# Reading a minibinder's interface with an ArsR-type protein

An arginine stands on a helix of our target, an HTH arsR-type domain-containing protein, offering a charged tip for salt bridges and a long stem for packing. Glutamines, a proline and an alanine lie along the same helix, with strands beside it. Which side chains suit such a surface?

The target sequence is: MELQHLDKIERTHELDRMAVNAKRASEFLKALAHESRLMILCILAEGEKSVSELEEILSLRQPTVSQQLARLRGDGLVATRRDGKTIYYSLASEEARVVIGAVYDVFCRKQRKR

The starting minibinder, 94 residues long, is: SKEILKQFRQGVKELKEAFEESDEKDEMNRAQLKASDIVLSISDEDLVKLFDALESDDEFKKVALELLGEDVKPYIDQILEIIGVEYLVVMNSQ

Folding the sequences together gives this model.
Amino acid sequence: MELQHLDKIERTHELDRMAVNAKRASEFLKALAHESRLMILCILAEGEKSVSELEEILSLRQPTVSQQLARLRGDGLVATRRDGKTIYYSLASEEARVVIGAVYDVFCRKQRKR
Amino acid sequence: SKEILKQFRQGVKELKEAFEESDEKDEMNRAQLKASDIVLSISDEDLVKLFDALESDDEFKKVALELLGEDVKPYIDQILEIIGVEYLVVMNSQ
Repeated sequence: MELQHLDKIERTHELDRMAVNAKRASEFLKALAHESRLMILCILAEGEKSVSELEEILSLRQPTVSQQLARLRGDGLVATRRDGKTIYYSLASEEARVVIGAVYDVFCRKQRKR
Repeated sequence: SKEILKQFRQGVKELKEAFEESDEKDEMNRAQLKASDIVLSISDEDLVKLFDALESDDEFKKVALELLGEDVKPYIDQILEIIGVEYLVVMNSQ
């Protein structure tokens, strides 16, 4: 670990940066730690979707889907685009796309081998 | 029109029910519940002004603070999301 090679002042600053990053990463992971939100994010990784498309794919009622989308938007994981009378949701960040891809690879790839 | 506002309020009521049924009772959930209550308390006249402001997040927030007062500021992002989404859901059903 590189921390042991820093002087005391530099190590304190580096530990402070590590703590800030760990808090941001923890909050990001907590936002993902919900079955419905993971399903929505996996669907959005394939392309943007309207609320109506998400409710159809997930067999959920519109208020239930909207509740989860509001949480995802509040956590910065999805963004919106207005096109006339329709709102489309998409992944807001490459970090979300990378992590969702990794989750899929770890938990779903094994089923493809079967 | 009165039908659009009626449908809008019904949609917000249904969304509030979903927030109430959430399995996550955290600070974000409480803010979403508070924001939904604020939205349901808005007069017809003020809702129309807020709908007109939806094309710009900054303009919406300015208008919302003017109409609803500074005490809604902690919930302004949630208010914008609720109104923006539910209004467009209603307009899409027209």

That arginine is the target's R71, and it pairs with E24 and D26 in a binder loop. The binder's helix 1 lies against target P63, S66 and Q67, helix 2 meets target R71 and G74, and helix 5 reaches target R73 and the strands.

Every structure and outcome here is computed rather than measured, with each effect judged by comparing how a structure prediction model scores the interfaces. Each design is made from the best one so far, called the parent. Residues belong to the binder unless marked as the target's.

## Design 1

What happens when helix 5 takes E81D+M91Y?

Prediction: The design is about level with the parent by the score, and neither edit is kept. E81 forms a salt bridge with target R73 and rests against target A70. The shorter aspartate keeps the bridge but lets go of the alanine, which F19 now contacts. M91 only grazes target K85, and tyrosine finds no steady partner there. Preserving the charge pair may be enough, although the edits are not tested separately.

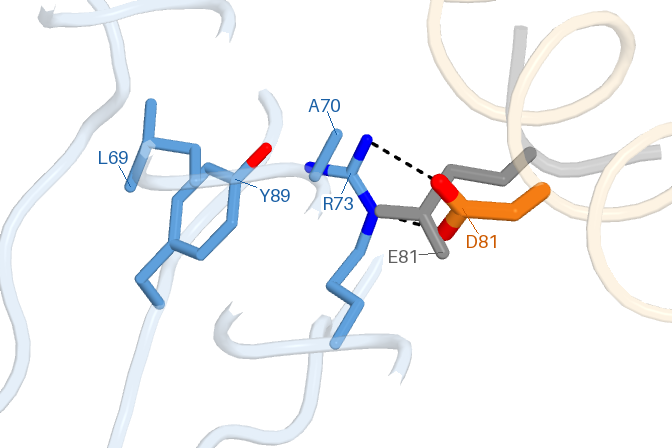
E81D, with the old side chain in gray, the new one in orange and target L69, A70, R73 and Y89 in blue. Throughout, dashed lines are the polar contacts of just the one model drawn; the description keeps to bonds found in a majority of the models.

## Design 2

How does the interface respond to aromatic rings in place of methionines, M28F+M91F?

Prediction: Binding is expected to stay about the same, so the parent stands. On helix 2, M28 lies against target R71 and G74, whereas phenylalanine lies against target A70 and R71. Position 91 still just brushes target K85, and A18 loses its packing with target P63. This looks like an exchange of contacts with little net effect.

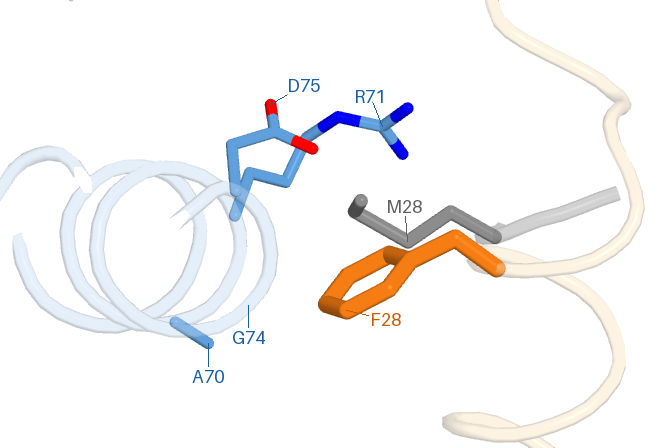
M28F beside target A70, R71, G74 and D75.

## Design 3

What does an added hydroxyl on helix 1, A18S, do?

Prediction: It is predicted to diminish binding and is dropped. A18 sits against target P63, and its backbone hydrogen-bonds to target Q67. With serine, the model cannot place the binder reliably, so there are no new contacts to read. One possibility is that a polar group is costly where a methyl fits snugly.

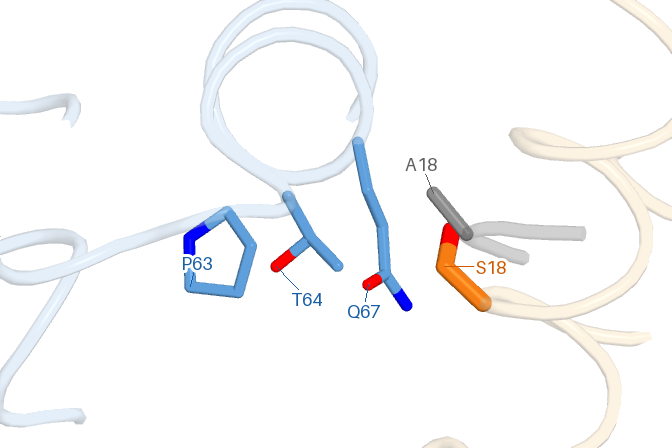
A18S near target P63, T64 and Q67.

## Design 4

Suppose helix 1 takes a positive charge, L15K. What follows?

Prediction: The score shows no real change, and leucine stays. L15 packs against target S66 and Q67, while lysine only skims the serine. Elsewhere, L54 gains contact with target K85, and E55 with target G84 and K85. Those gains may offset the local loss, so a level result need not mean that the position is unimportant.

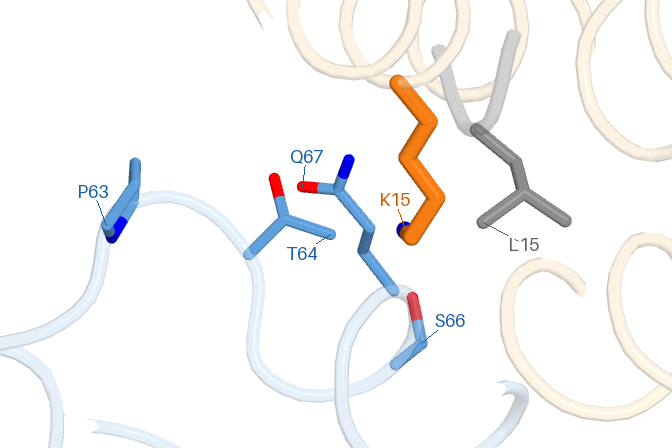
L15K with target P63, T64, S66 and Q67.

## Design 5

What would you expect from Q32M, on helix 2?

Prediction: This design is superior by the score and becomes the parent. Q32 makes only glancing contact with target A70 and R71, and methionine just grazes the alanine. The contacts do not explain the gain. Methionine might favor the binder's helix or suit the nonpolar alanine nearby, but both ideas are conjecture.

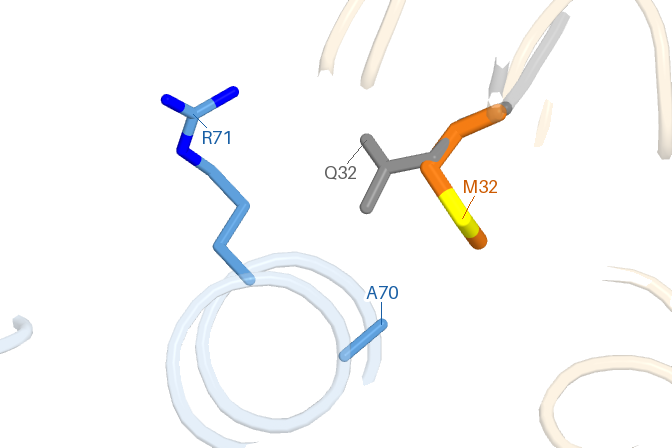
Q32M near target A70 and R71.

## Design 6

How does an amide fare on helix 1, with A18N?

Prediction: A18N is inferior to the parent by the score, so alanine remains. Asparagine retains the packing and backbone hydrogen bond with target Q67. It also packs against target P63 and hydrogen-bonds to that proline's backbone. Added contacts alone therefore cannot account for the result. Since serine also fares worse, the cost of taking a polar group out of water may outweigh what it gains here.

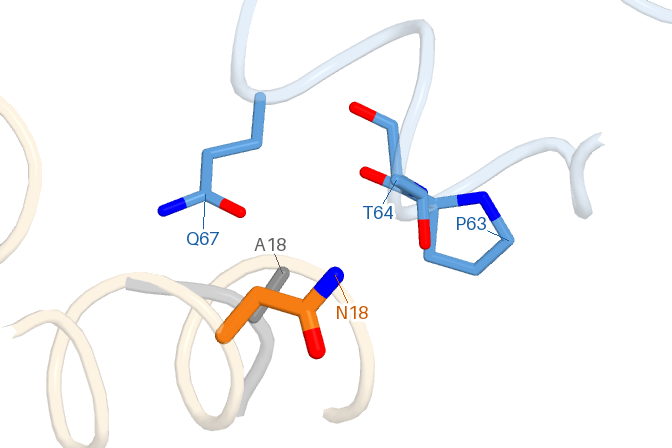
A18N beside target P63, T64 and Q67.

## Design 7

What if a glycine in helix 1 acquires a side chain, G11Q?

Prediction: The edit is predicted to boost binding greatly, and it joins Q32M in the new parent. Glycine has no steady contact with the target, but glutamine reaches target Q62 and forms a hydrogen bond, while E86 gives up its own bond to that residue. On helix 5, V85 now packs against target I87, and N92 switches its hydrogen bond from the backbone of target K85 to target T86. Glutamine plausibly helps both by supplying a polar partner and by steadying the helix, which glycine tends to loosen.

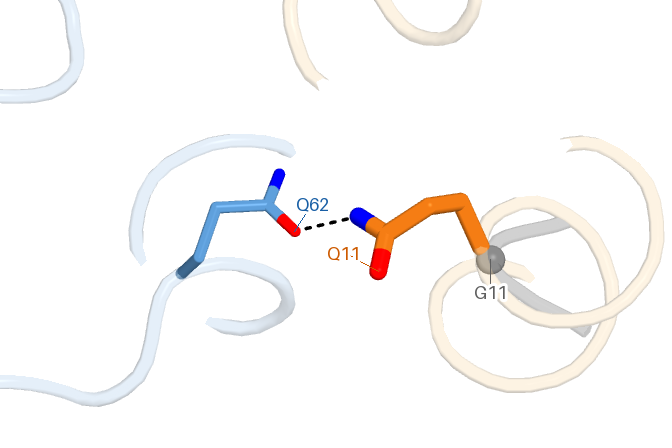
G11Q with target Q62.

## Design 8

What comes of L15N, which puts a small amide on helix 1?

Prediction: The design is far inferior by the score and is set aside. Leucine's packing against target S66 and Q67 gives way to faint contact with those residues and target P63. Its neighbors suffer too: E14 leaves target P63, A18 loses its backbone bond to target Q67, and F19 leaves target R71. Gains elsewhere, including a salt bridge from D57 to target R82, apparently cannot make up for a less well seated helix 1.

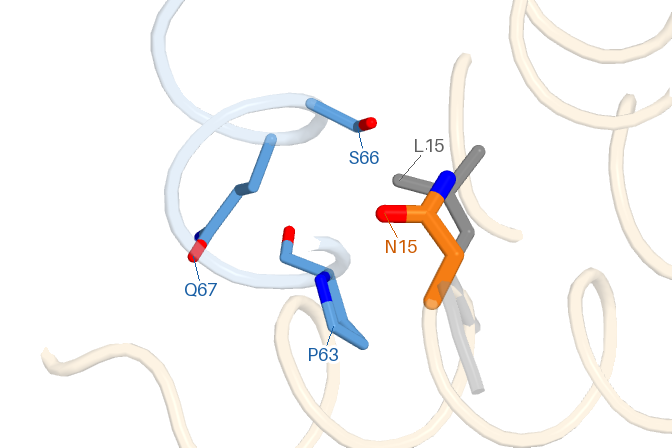
L15N alongside target P63, S66 and Q67.

## Design 9

Where does N29M, another methionine on helix 2, leave the design?

Prediction: It is predicted to diminish binding sharply, and the parent is unchanged. N29 hardly meets target R71, yet replacing it leaves the model with no dependable arrangement of the complex. So light a contact does not explain the loss. Asparagine may help shape the region next to the acidic loop, though that is only an inference.

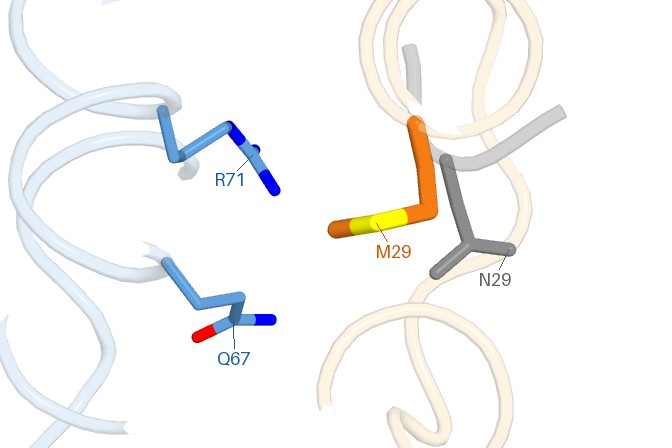
N29M near target Q67 and R71.

## Design 10

What happens when the smallest residue becomes the largest, with G84W on helix 5?

Prediction: By the score, the result is far inferior, and glycine is retained. G84 lightly touches target R82 and I87, whereas tryptophan packs against target R73, T80 and R82. Across the interface, A18 loses its backbone bond to target Q67 and F19 loses contact with target R71. The bulky ring may wedge the binder into a position that suits helix 1 poorly.

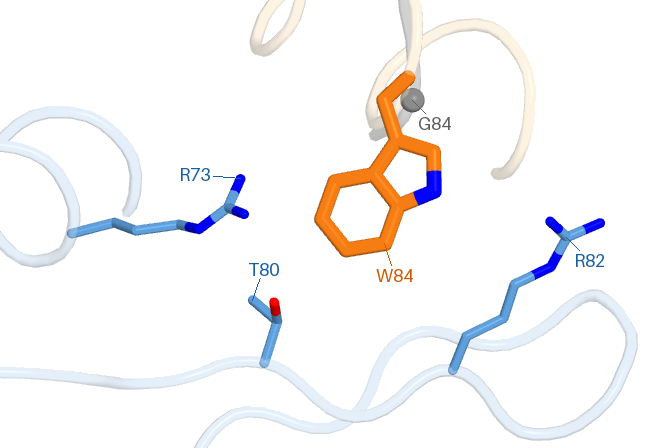
G84W with target R73, T80 and R82.

## Design 11

How does arginine behave on helix 1, in L15R?

Prediction: L15R is expected to diminish binding greatly and is not carried forward. Arginine merely brushes target P63, S66 and A70, replacing leucine's packing against target S66 and Q67. E86 regains its hydrogen bond to target Q62, but the A18 bond to target Q67 and the F19 contact with target R71 disappear again.

Lysine is tolerated in design 4, so charge alone is an unlikely explanation. That design has a different parent and keeps the A18 bond, which suggests that the cost of replacing leucine depends on whether its neighbors stay in place.

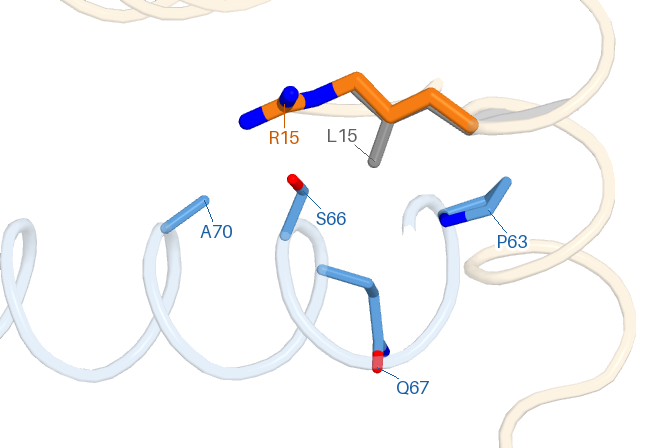
L15R beside target P63, S66, Q67 and A70.

## Design 12

What is the effect of trimming an acid on helix 5, E86S?

Prediction: The score ranks this design far inferior, so glutamate stays. In the parent, E86 only skims target Q62 and S66, and serine makes no lasting contact. The larger changes are indirect: Q11 loses its hydrogen bond to target Q62, A18 its bond to target Q67, and V85 its packing with target I87. Glutamate may help organize the polar groups around target Q62 even without bonding to it.

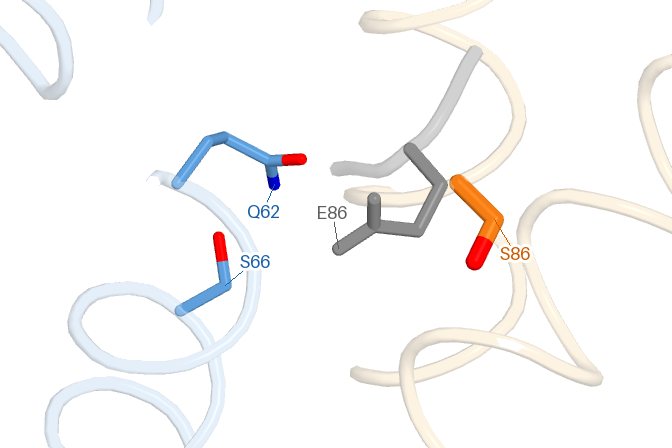
E86S near target Q62 and S66.

## Design 13

What if the loop after helix 1 trades an acid for an aromatic ring, D26Y?

Prediction: The trade is predicted to diminish binding steeply and is rejected. D26 forms a salt bridge with target R71, which neutral tyrosine cannot reproduce. The variant's placement on the target is too uncertain to interpret. Losing the charge pair is a likely cause, though a change in loop shape could contribute.

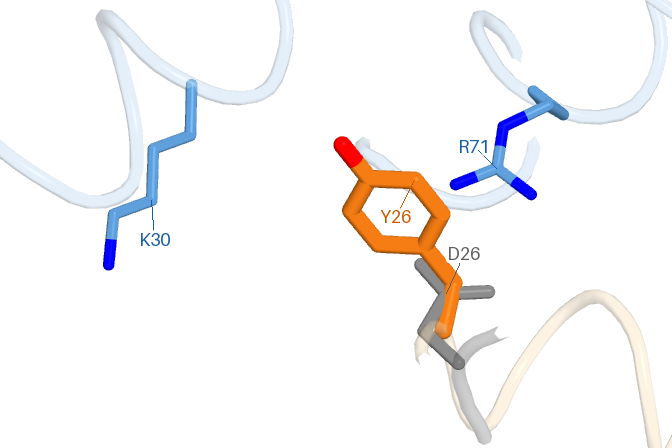
D26Y laid onto the parent's pose, with target K30 and R71.

## Design 14

How do edits on helices 1 and 5 combine in L15R+L88Q?

Prediction: Together they are far inferior by the score, and both are discarded. R15 again makes only glancing contacts in place of leucine's packing. L88 rests against target R82 and I87, while glutamine contacts target T86 and hydrogen-bonds to the backbone of target I87. M32 gains packing with target A70 and D57 a bridge to target R82, but A18 and N92 lose their hydrogen bonds and V85 its packing. Because L15R alone is already very costly, we cannot tell what L88Q contributes.

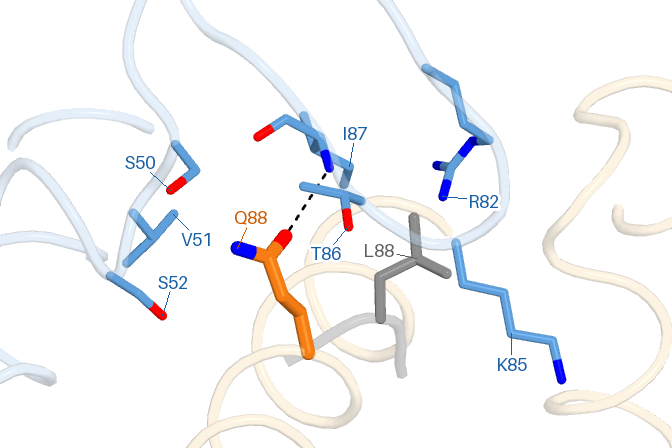
L88Q among target S52, R82, K85, T86 and I87.

## Design 15

What do you expect from E14D+M28F, a shorter acid on helix 1 and a ring on helix 2?

Prediction: The pair is predicted to boost binding, and both edits pass into the new parent. D14 packs against target P63, as glutamate does. F28 keeps methionine's contact with target R71 and exchanges target G74 for target A70, while F19 loses its contact with the arginine. The ring may suit the alanine and the arginine's stem. However, M28F also appears in the level result of design 2, with another partner and parent, so neither edit can take the credit alone.

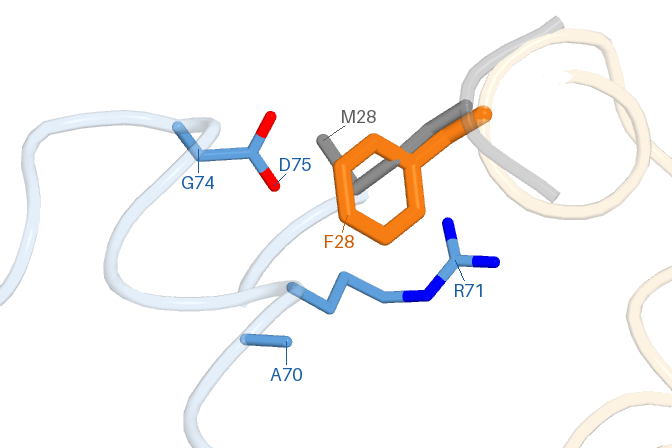
M28F with target A70, R71, G74 and D75.

## Design 16

What follows from F28R+E86G, on helices 2 and 5?

Prediction: This combination is far inferior by the score, and the parent stands. In the parent, F28 lies against target A70 and R71, and E86 grazes target Q62 and S66. The variant yields no trustworthy binding geometry. Arginine could be repelled by target R71, while glycine removes the glutamate and may loosen helix 5. Design 12 makes the second change suspect, but the effects cannot be separated here.

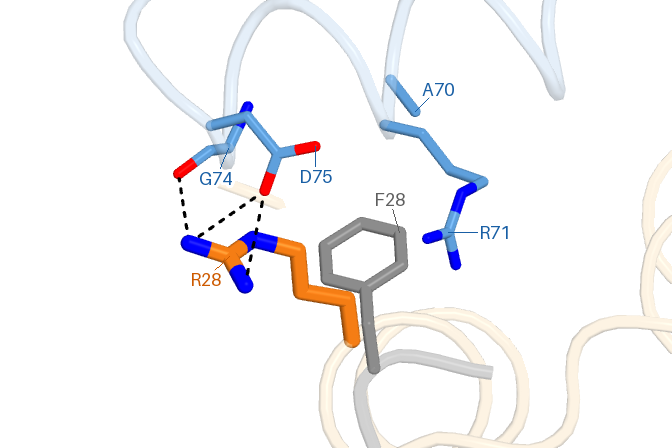
F28R beside target A70, R71, G74 and D75.

## What does this target want from a binder?

The best design overall is design 15, which carries G11Q+E14D+M28F+Q32M. It is far superior to the start by the score, and its interface is modelled with confidence.

Its sequence is: SKEILKQFRQQVKDLKEAFEESDEKDEFNRAMLKASDIVLSISDEDLVKLFDALESDDEFKKVALELLGEDVKPYIDQILEIIGVEYLVVMNSQ

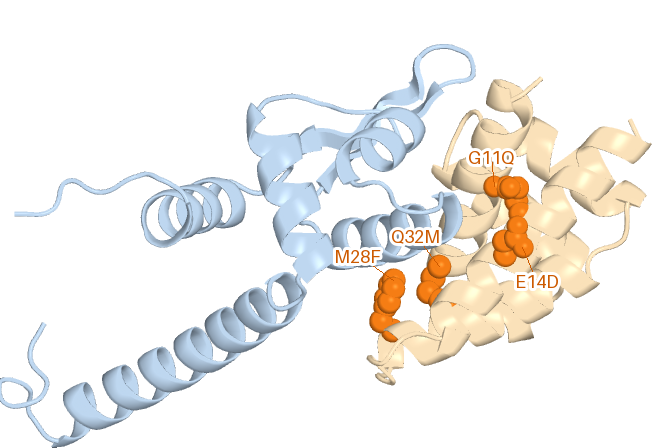
The whole final complex, with the target in pale blue, the binder in pale orange and the side chains that differ from the start as orange spheres.

Along helix 1, the predictions favor glutamine at 11 to reach target Q62, leucine at 15 against target S66 and Q67, and a small, nonpolar alanine at 18. D14 rests on target P63, while F19 and the loop residue S22 also engage target Q67.

Around target R71, they favor acids at 24 and 26, with E24 also bridging to target R37. A nonpolar side chain at 28 packs alongside, and methionine is preferred to glutamine at 32.

On helix 5, the best model pairs an acid at 81 with target R73, lays L88 against target R82, K85 and I87, and places M91 and N92 by target K85, with N92 hydrogen-bonding to target T86. No single edit tests these positions, so their preferences are less certain.

The predictions argue against polar residues at 18, asparagine or arginine at 15, great bulk at 84 and an aromatic ring in place of the acid at 26. They also favor keeping N29 and E86, slight as their contacts are. A new contact is best judged together with what happens to the rest of the interface, especially the seating of helix 1 against target Q67.